The starting design is a 65-residue minibinder with three helices, modelled against a DUF397 domain-containing protein from Streptomyces.

Target: MAAAKTTTTAKSAEAKATATEFEFKGATFVIPAPLDLSDDVLDVIEDGGGERAIARAIVGQEQWATYKGLRCTIGEFNDFLDLVSEAAGFGDAGN

Starting design: SAERSRKRMIRILAAIAEALVARGLMTDTVRKIIKKNLTEIAAEPGVSEEVRREIRRVAKKYLGQ

Structure prediction before any mutation:
């Protein structure tokens, strides 16, 4: 039944090809696969932008507006960033 | 908390690099952008050995180090 063979490196080197969803404070966020990200993400990285600017570029304008509507604290923002980065970086399973 | 931020950045950069390499789409220009960013993170004061190790891993695996 479970096709999840070993817990080891079965998917460690595999490039992610699908979007990942997560819920945060009652809203659903969709993080595109890496090659589906806007190349604005690369612009932000090249310009030395911080992780907030990068996360905003990753989620896109509509989802960022949704996020801003949640009126998060700084601590909650850090939790949101953990989820965004985890969703974007599925190639590095389990720490 | 600076360590959480660094790990997030490395994770995002690694995911992008891995996807480009896997598809044969990595270019010297994008490689340089990613390398520069990773180098800047490694140079920050107080960077942990865990973060340095992860940066070396990503550079070796995807960036031609």
């Amino acid at each position: 039944m479970a096709a999840a063979k070993t817990t080891t490196t079965a998917k460690s080197a595999e490039a992610k090809a699908t979007a990942t969803e997560f819920e945060f404070k009652g809203a659903t966020f969709v993080i595109p696969a890496p090659l589906d990200l806007s190349d604005d993400v690369l612009d932000v990285i090249e310009d030395g932008g911080g992780e907030r600017a990068i996360a905003r570029a990753i989620v896109g304008q509509e989802q960022w507006a949704t996020y801003k509507g949640l009126r998060c604290t700084i601590g909650e923002f850090n939790d949101f960033l953990d989820l965004v980065s985890e969703a974007a970086g599925f190639g590095d399973a389990g720490n | 908390s600076a360590e959480r931020s660094r790990k997030r950045m490395i994770r995002i950069l690694a995911a992008i690099a891995e996807a480009l390499v896997a598809r044969g789409l990595m270019t010297d220009t994008v490689r340089k952008i990613i390398k520069k960013n990773l180098t800047e993170i490694a140079a920050e004061p107080g960077v942990s050995e865990e973060v340095r190790r992860e940066i070396r891993r990503v550079a070796k695996k995807y960036l031609g180090q």

Helix 1 makes most of the contacts. Its R4 and R8 pair with acidic target residues, while I12, L13, I16 and A19 rest on a largely nonpolar surface. Helix 2 lies against target L42, I45 and E46, and helix 3 makes no steady contact.

All structures and binding changes here come from computer prediction, not measurement. Each mutant is compared with the working design, the best so far, and its mutations are kept only if it improves on it.

## Mutant 1

Do R8Q and E54A bring about stronger binding than the starting design's? Prediction: No, binding weakens.

Binder R8, in helix 1, forms salt bridges with target E51 and D82 and hydrogen bonds with N78. The mutant has no reliable placement. Losing that charge is a plausible cause, though the change at E54, away from the interface in helix 3, may contribute.

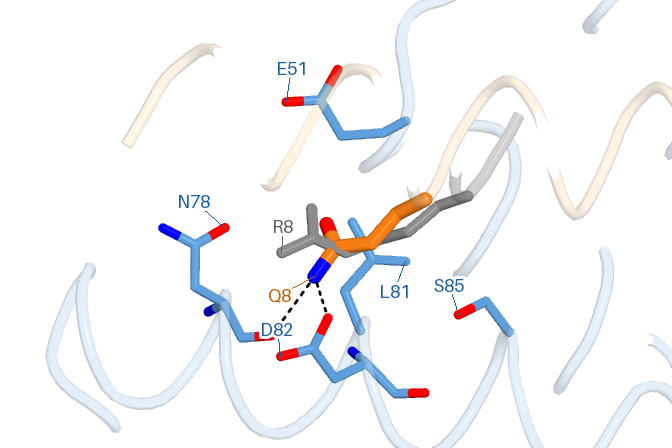
R8Q near target E51, N78 and D82, with the old side chain gray, the new one orange and target residues blue. Each close-up shows one of several predicted models, with close polar atoms joined by dashes; a bond that most other predictions lack is treated as absent in the text.

## Mutant 2

Does the M9R, I33L mutant enhance binding to the target? Prediction: No, it reduces binding.

Binder M9 touches target E51 and I54, and I33 in helix 2 touches I45 and E46. One mutation adds charge and the other reshapes a hydrophobic contact. With the resulting pose uncertain, we cannot separate their effects.

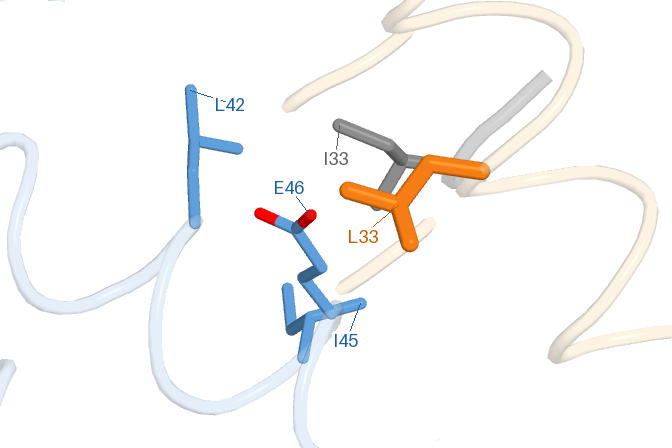
I33L beside target L42, I45 and E46.

## Mutant 3

Is the A22P mutant a stronger binder? Prediction: No, it binds about as well.

Late in helix 1, alanine only grazes target A15. Proline rests against target E14, while binder I12 loses target I54. These small changes may cancel, and the starting design stays.

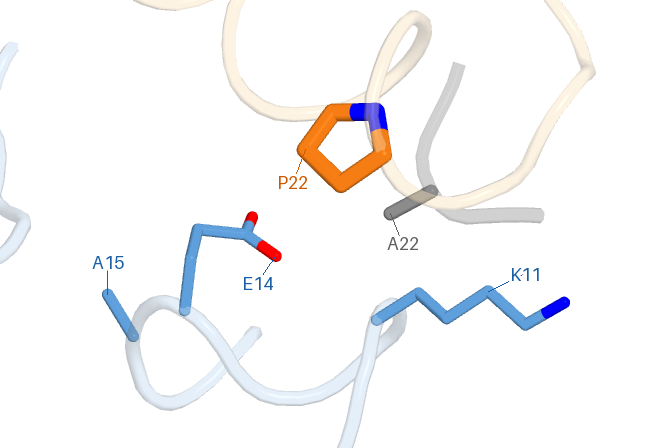
A22P near target E14 and A15.

## Mutant 4

Does N37K bring about stronger binding? Prediction: Yes, much stronger binding results.

In helix 2, asparagine lies against target I45 and hydrogen bonds to its backbone. Lysine keeps the packing but bonds to the backbone of G49, in a target loop, so its longer reach probably helps. Elsewhere, binder E18 gains a salt bridge with target K16, and binder I12 loses target I54. This becomes the working design.

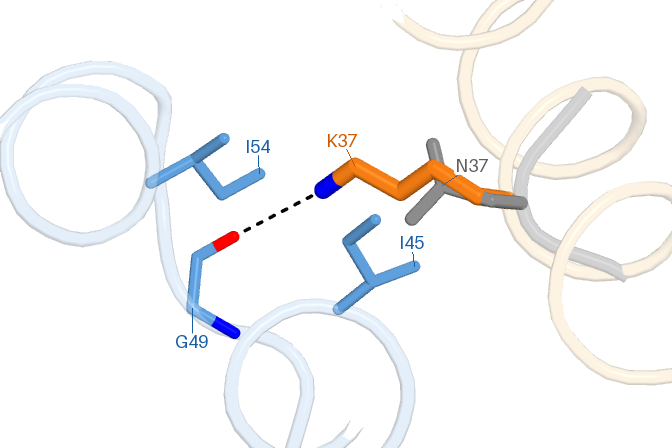
N37K with target I45, G49 and I54.

## Mutant 5

Does R8K enhance binding? Prediction: No, it reduces binding sharply.

Arginine links target E51, D82 and N78 while lying along L81 and S85. Lysine keeps the charge, yet no dependable pose emerges. The site seems to need arginine's broad guanidinium group, which can engage several partners at once.

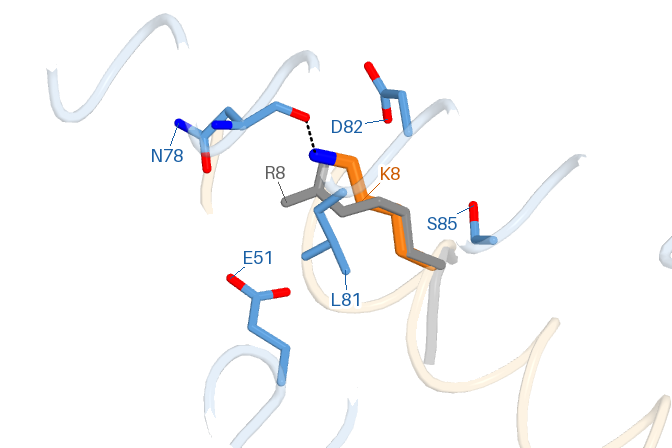
R8K among target E51, N78, L81, D82 and S85.

## Mutant 6

Is the L13D mutant a stronger binder? Prediction: No, it is far weaker.

Leucine in helix 1 sits against target I45, which aspartate scarcely reaches. Binder I12 regains target I54, but binder R11 and E18 lose target E86 and K16, respectively. A short, charged side chain is probably a poor partner for this hydrophobic spot.

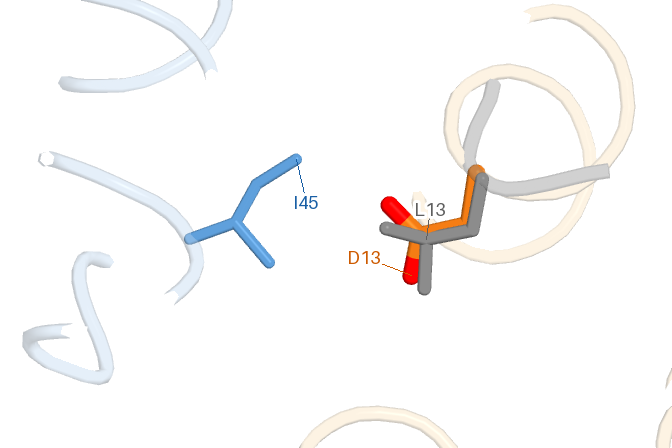
L13D beside target I45.

## Mutant 7

Does A19R strengthen binding over the working design? Prediction: No, binding weakens greatly.

This helix 1 alanine nestles against target K16, P34 and L35. With arginine, the binder's position becomes uncertain, suggesting too little room for a long, charged side chain.

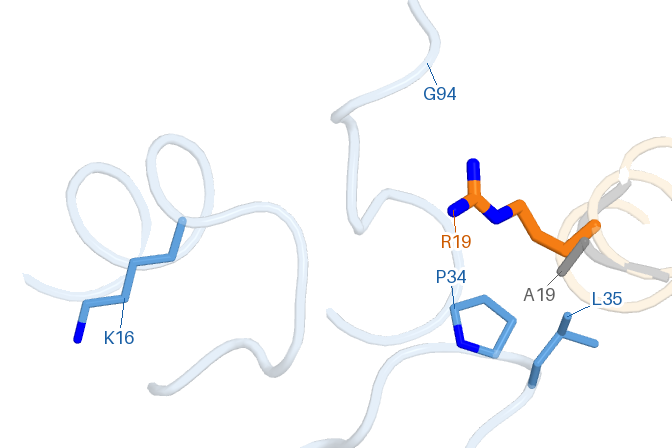
A19R near target K16, P34 and L35.

## Mutant 8

Do E18R and K37L together enhance binding? Prediction: No, they reduce it sharply.

Binder E18, in helix 1, pairs with target K16, and binder K37 bonds to the target's G49 backbone. Neither replacement can reproduce those interactions, and no convincing pose results. This pair alone cannot tell us which matters.

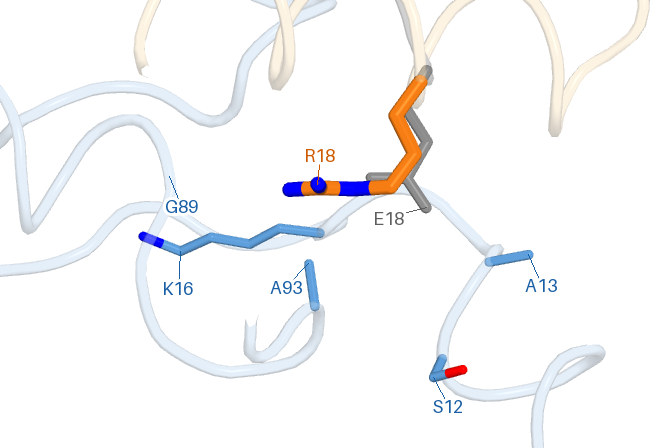
E18R near target K16, G89 and A93.

## Mutant 9

Is the R4S, I16P mutant a stronger binder? Prediction: No, it is weaker.

Serine gives up R4's salt bridges with target D79 and D82. Proline loses I16's contact with target L37 and only brushes P34 and L35; it may also distort the middle of helix 1. Binder R8 loses its bond to target N78 as well. Either mutation could be responsible.

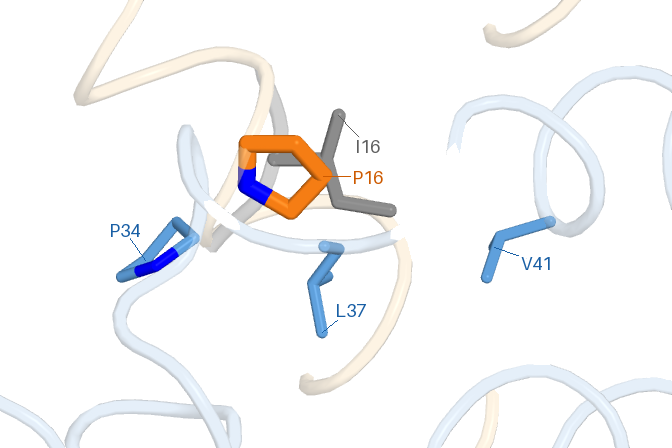
I16P near target P34, L37 and V41.

## Mutant 10

Do R8V, M9P, R11M and R57M bring about stronger binding? Prediction: No, binding weakens greatly.

The mutations remove R8's polar network, put proline inside helix 1 and replace R11, which hydrogen bonds to target S85 and touches E86 and G89. Binder R57 has no lasting contact. No trustworthy pose remains, and blame cannot be divided.

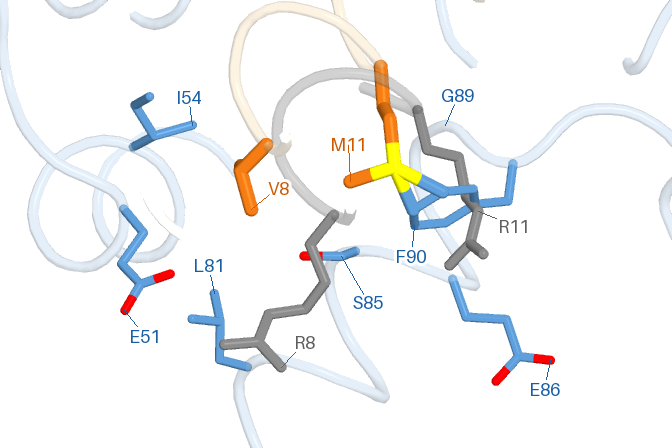
R8V and R11M near target E51, L81, S85 and E86.

## Mutant 11

Does the R8L, M9Q mutant enhance binding? Prediction: No, it reduces binding substantially.

Leucine cannot supply R8's salt bridges to target E51 and D82, and glutamine is more polar than the methionine lying against target I54. The placement is unreliable, as with the earlier replacements of R8.

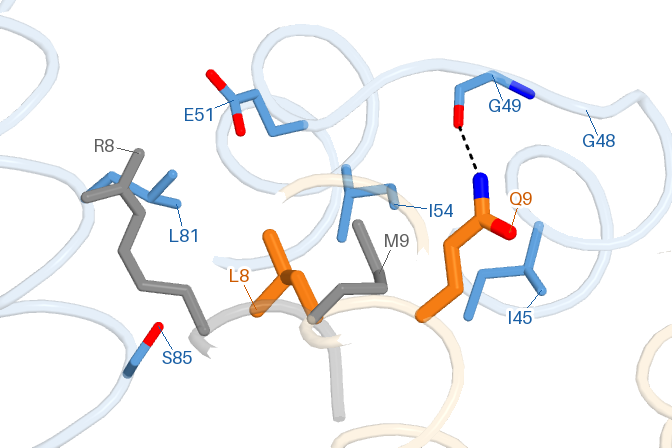
R8L and M9Q near target E51, I54, L81 and S85.

## Mutant 12

Is the S5D, R8E, E18H, E54W mutant a stronger binder? Prediction: No, it is much weaker.

Binder S5 and R8 both engage target E51, so acids here would likely be repelled. E18H also removes the acidic partner of target K16, while E54W lies outside the interface. The pose is too uncertain to single out a cause.

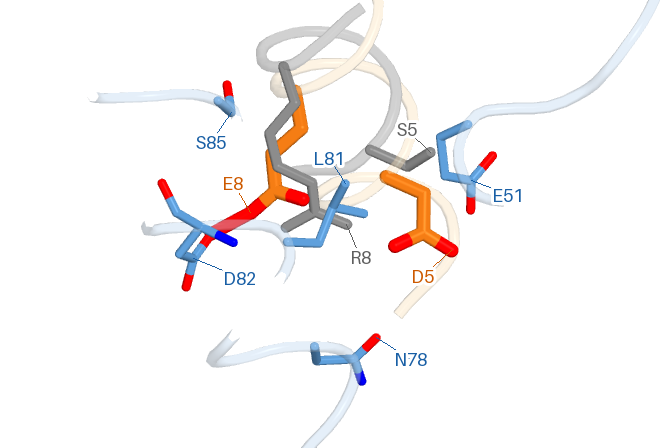
R8E and S5D near target E51, N78 and D82.

## Mutant 13

Does E18R alone bring about stronger binding? Prediction: Yes, stronger binding results.

Glutamate pairs with target K16, whereas arginine forms a salt bridge with D92 in a loop near the target's C-terminus, apparently a better partnership. E18R joins the working design. Looking back, this points to K37L as the trouble in mutant 8.

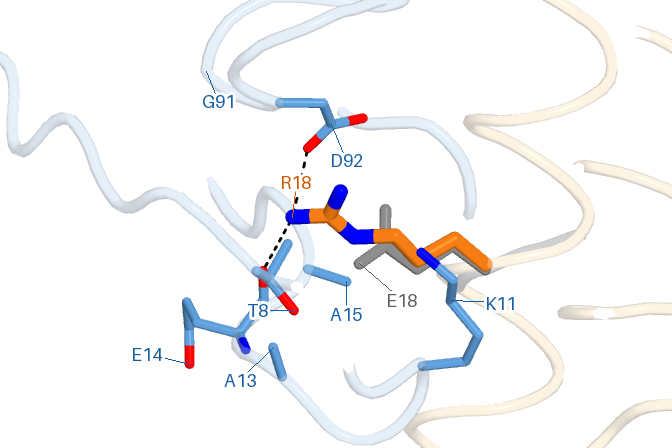
E18R near target G91 and D92.

## Mutant 14

Do K35A and E40D enhance binding? Prediction: Yes, they enhance it.

Neither helix 2 position touches the target steadily, before or after, so contacts do not explain the gain. Both mutations are kept.

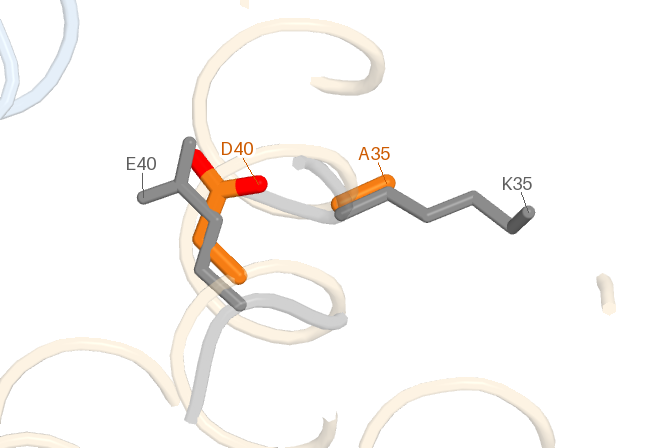
K35A and E40D, with no target residue close enough to be drawn.

## Mutant 15

Is the R4F, S5V mutant a stronger binder? Prediction: No, it is far weaker.

At the start of helix 1, phenylalanine loses the salt bridge to target D82, and valine touches target E51 without serine's hydrogen bond. Binder R18 gains a bond to the target's G89 backbone, apparently too little to compensate. This acidic patch seems to prefer polar partners.

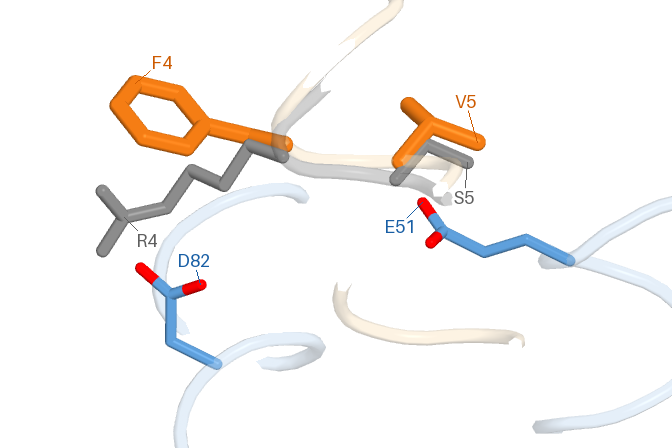
S5V and R4F beside target E51 and D82.

## Mutant 16

Do L20P, A22E, T29E and A59L bring about stronger binding? Prediction: Yes, stronger binding results.

Late in helix 1, proline keeps leucine's contact with target L35, while A22E gives up a faint touch on target A15. Binder positions 29 and 59, in helices 2 and 3, stay clear of the target. The contacts offer no explanation, and no single mutation earns the credit. All four are carried forward.

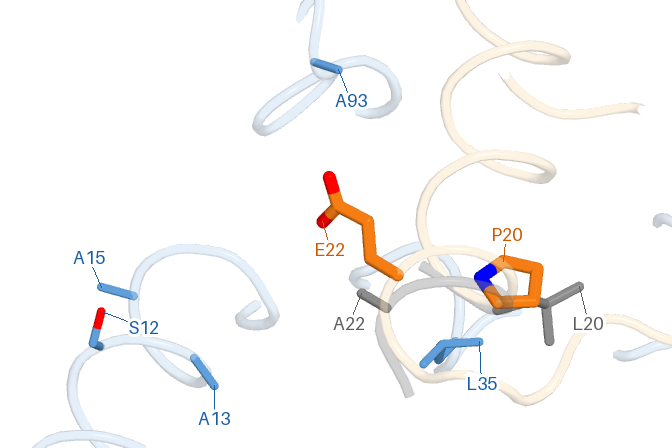
A22E and L20P near target A15 and L35.

## Mutant 17

Does D28E enhance binding? Prediction: No, binding is essentially unaltered.

The mutation preserves the charge at a helix 2 position where neither side chain holds on to the target. The working design keeps D28.

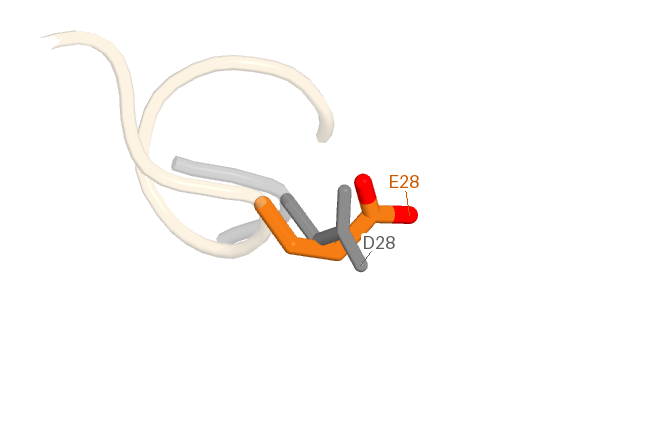
D28E, with no target residue near enough to be drawn.

## Mutant 18

Is the L25W mutant a stronger binder? Prediction: No, it is much weaker.

In the loop after helix 1, leucine just grazes target L35. Tryptophan makes fuller contact, but binder A19 loses target P34. The bulky ring may nudge helix 1 out of its close fit.

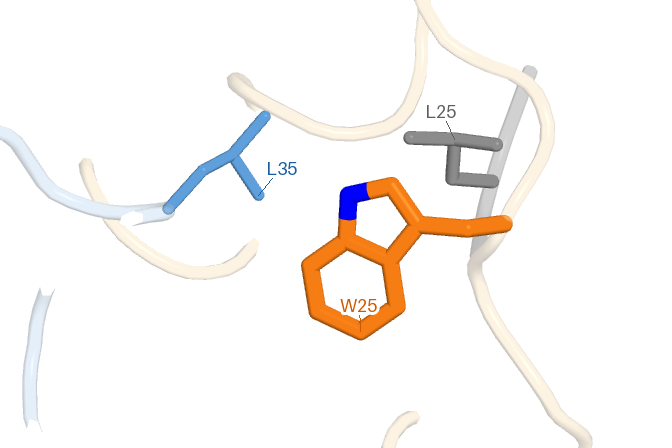
L25W beside target L35.

## What this target wants

The best design overall is mutant 16, which carries E18R, L20P, A22E, T29E, K35A, N37K, E40D and A59L. Its modelled interface is confident, and it is predicted to bind far more strongly than the start.

Final design: SAERSRKRMIRILAAIARAPVERGLMTDEVRKIIAKKLTDIAAEPGVSEEVRREIRRVLKKYLGQ

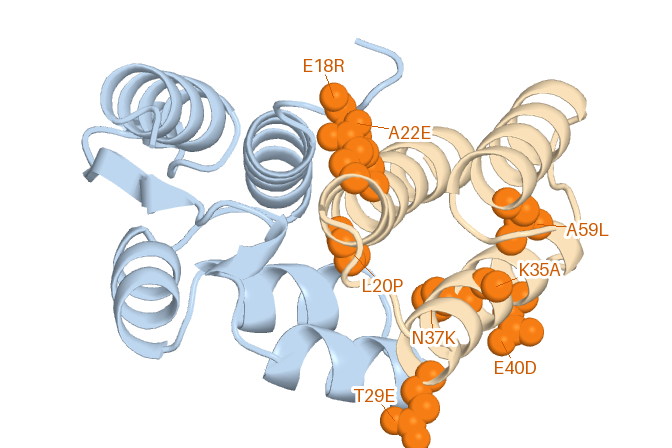
The final complex, with the target pale blue, the binder pale orange and side chains that differ from the start as orange spheres.

The predictions favor arginine at binder position 8, joining target E51, N78 and D82; every mutant replacing it fares worse, even with lysine. Binder R4 and S5 serve the same acidic patch, though they are changed only in combinations. Lysine is favored at 37, reaching the target's G49 backbone. Arginine is favored at 18, where in the final model it bonds to the target's G91 backbone and touches A93 instead of pairing with D92.

Between these polar anchors, the predictions favor hydrophobic packing: binder L13 and I33 on target I45, I12 on I58, I16 on L37, and a small A19 against P34 and L35. They argue against acids facing target E51 or I45, and against added bulk at binder positions 19 and 25. Proline is tolerated at binder positions 20 and 22, but mutants carrying it at 9 or 16, alongside other mutations, are predicted to bind more weakly.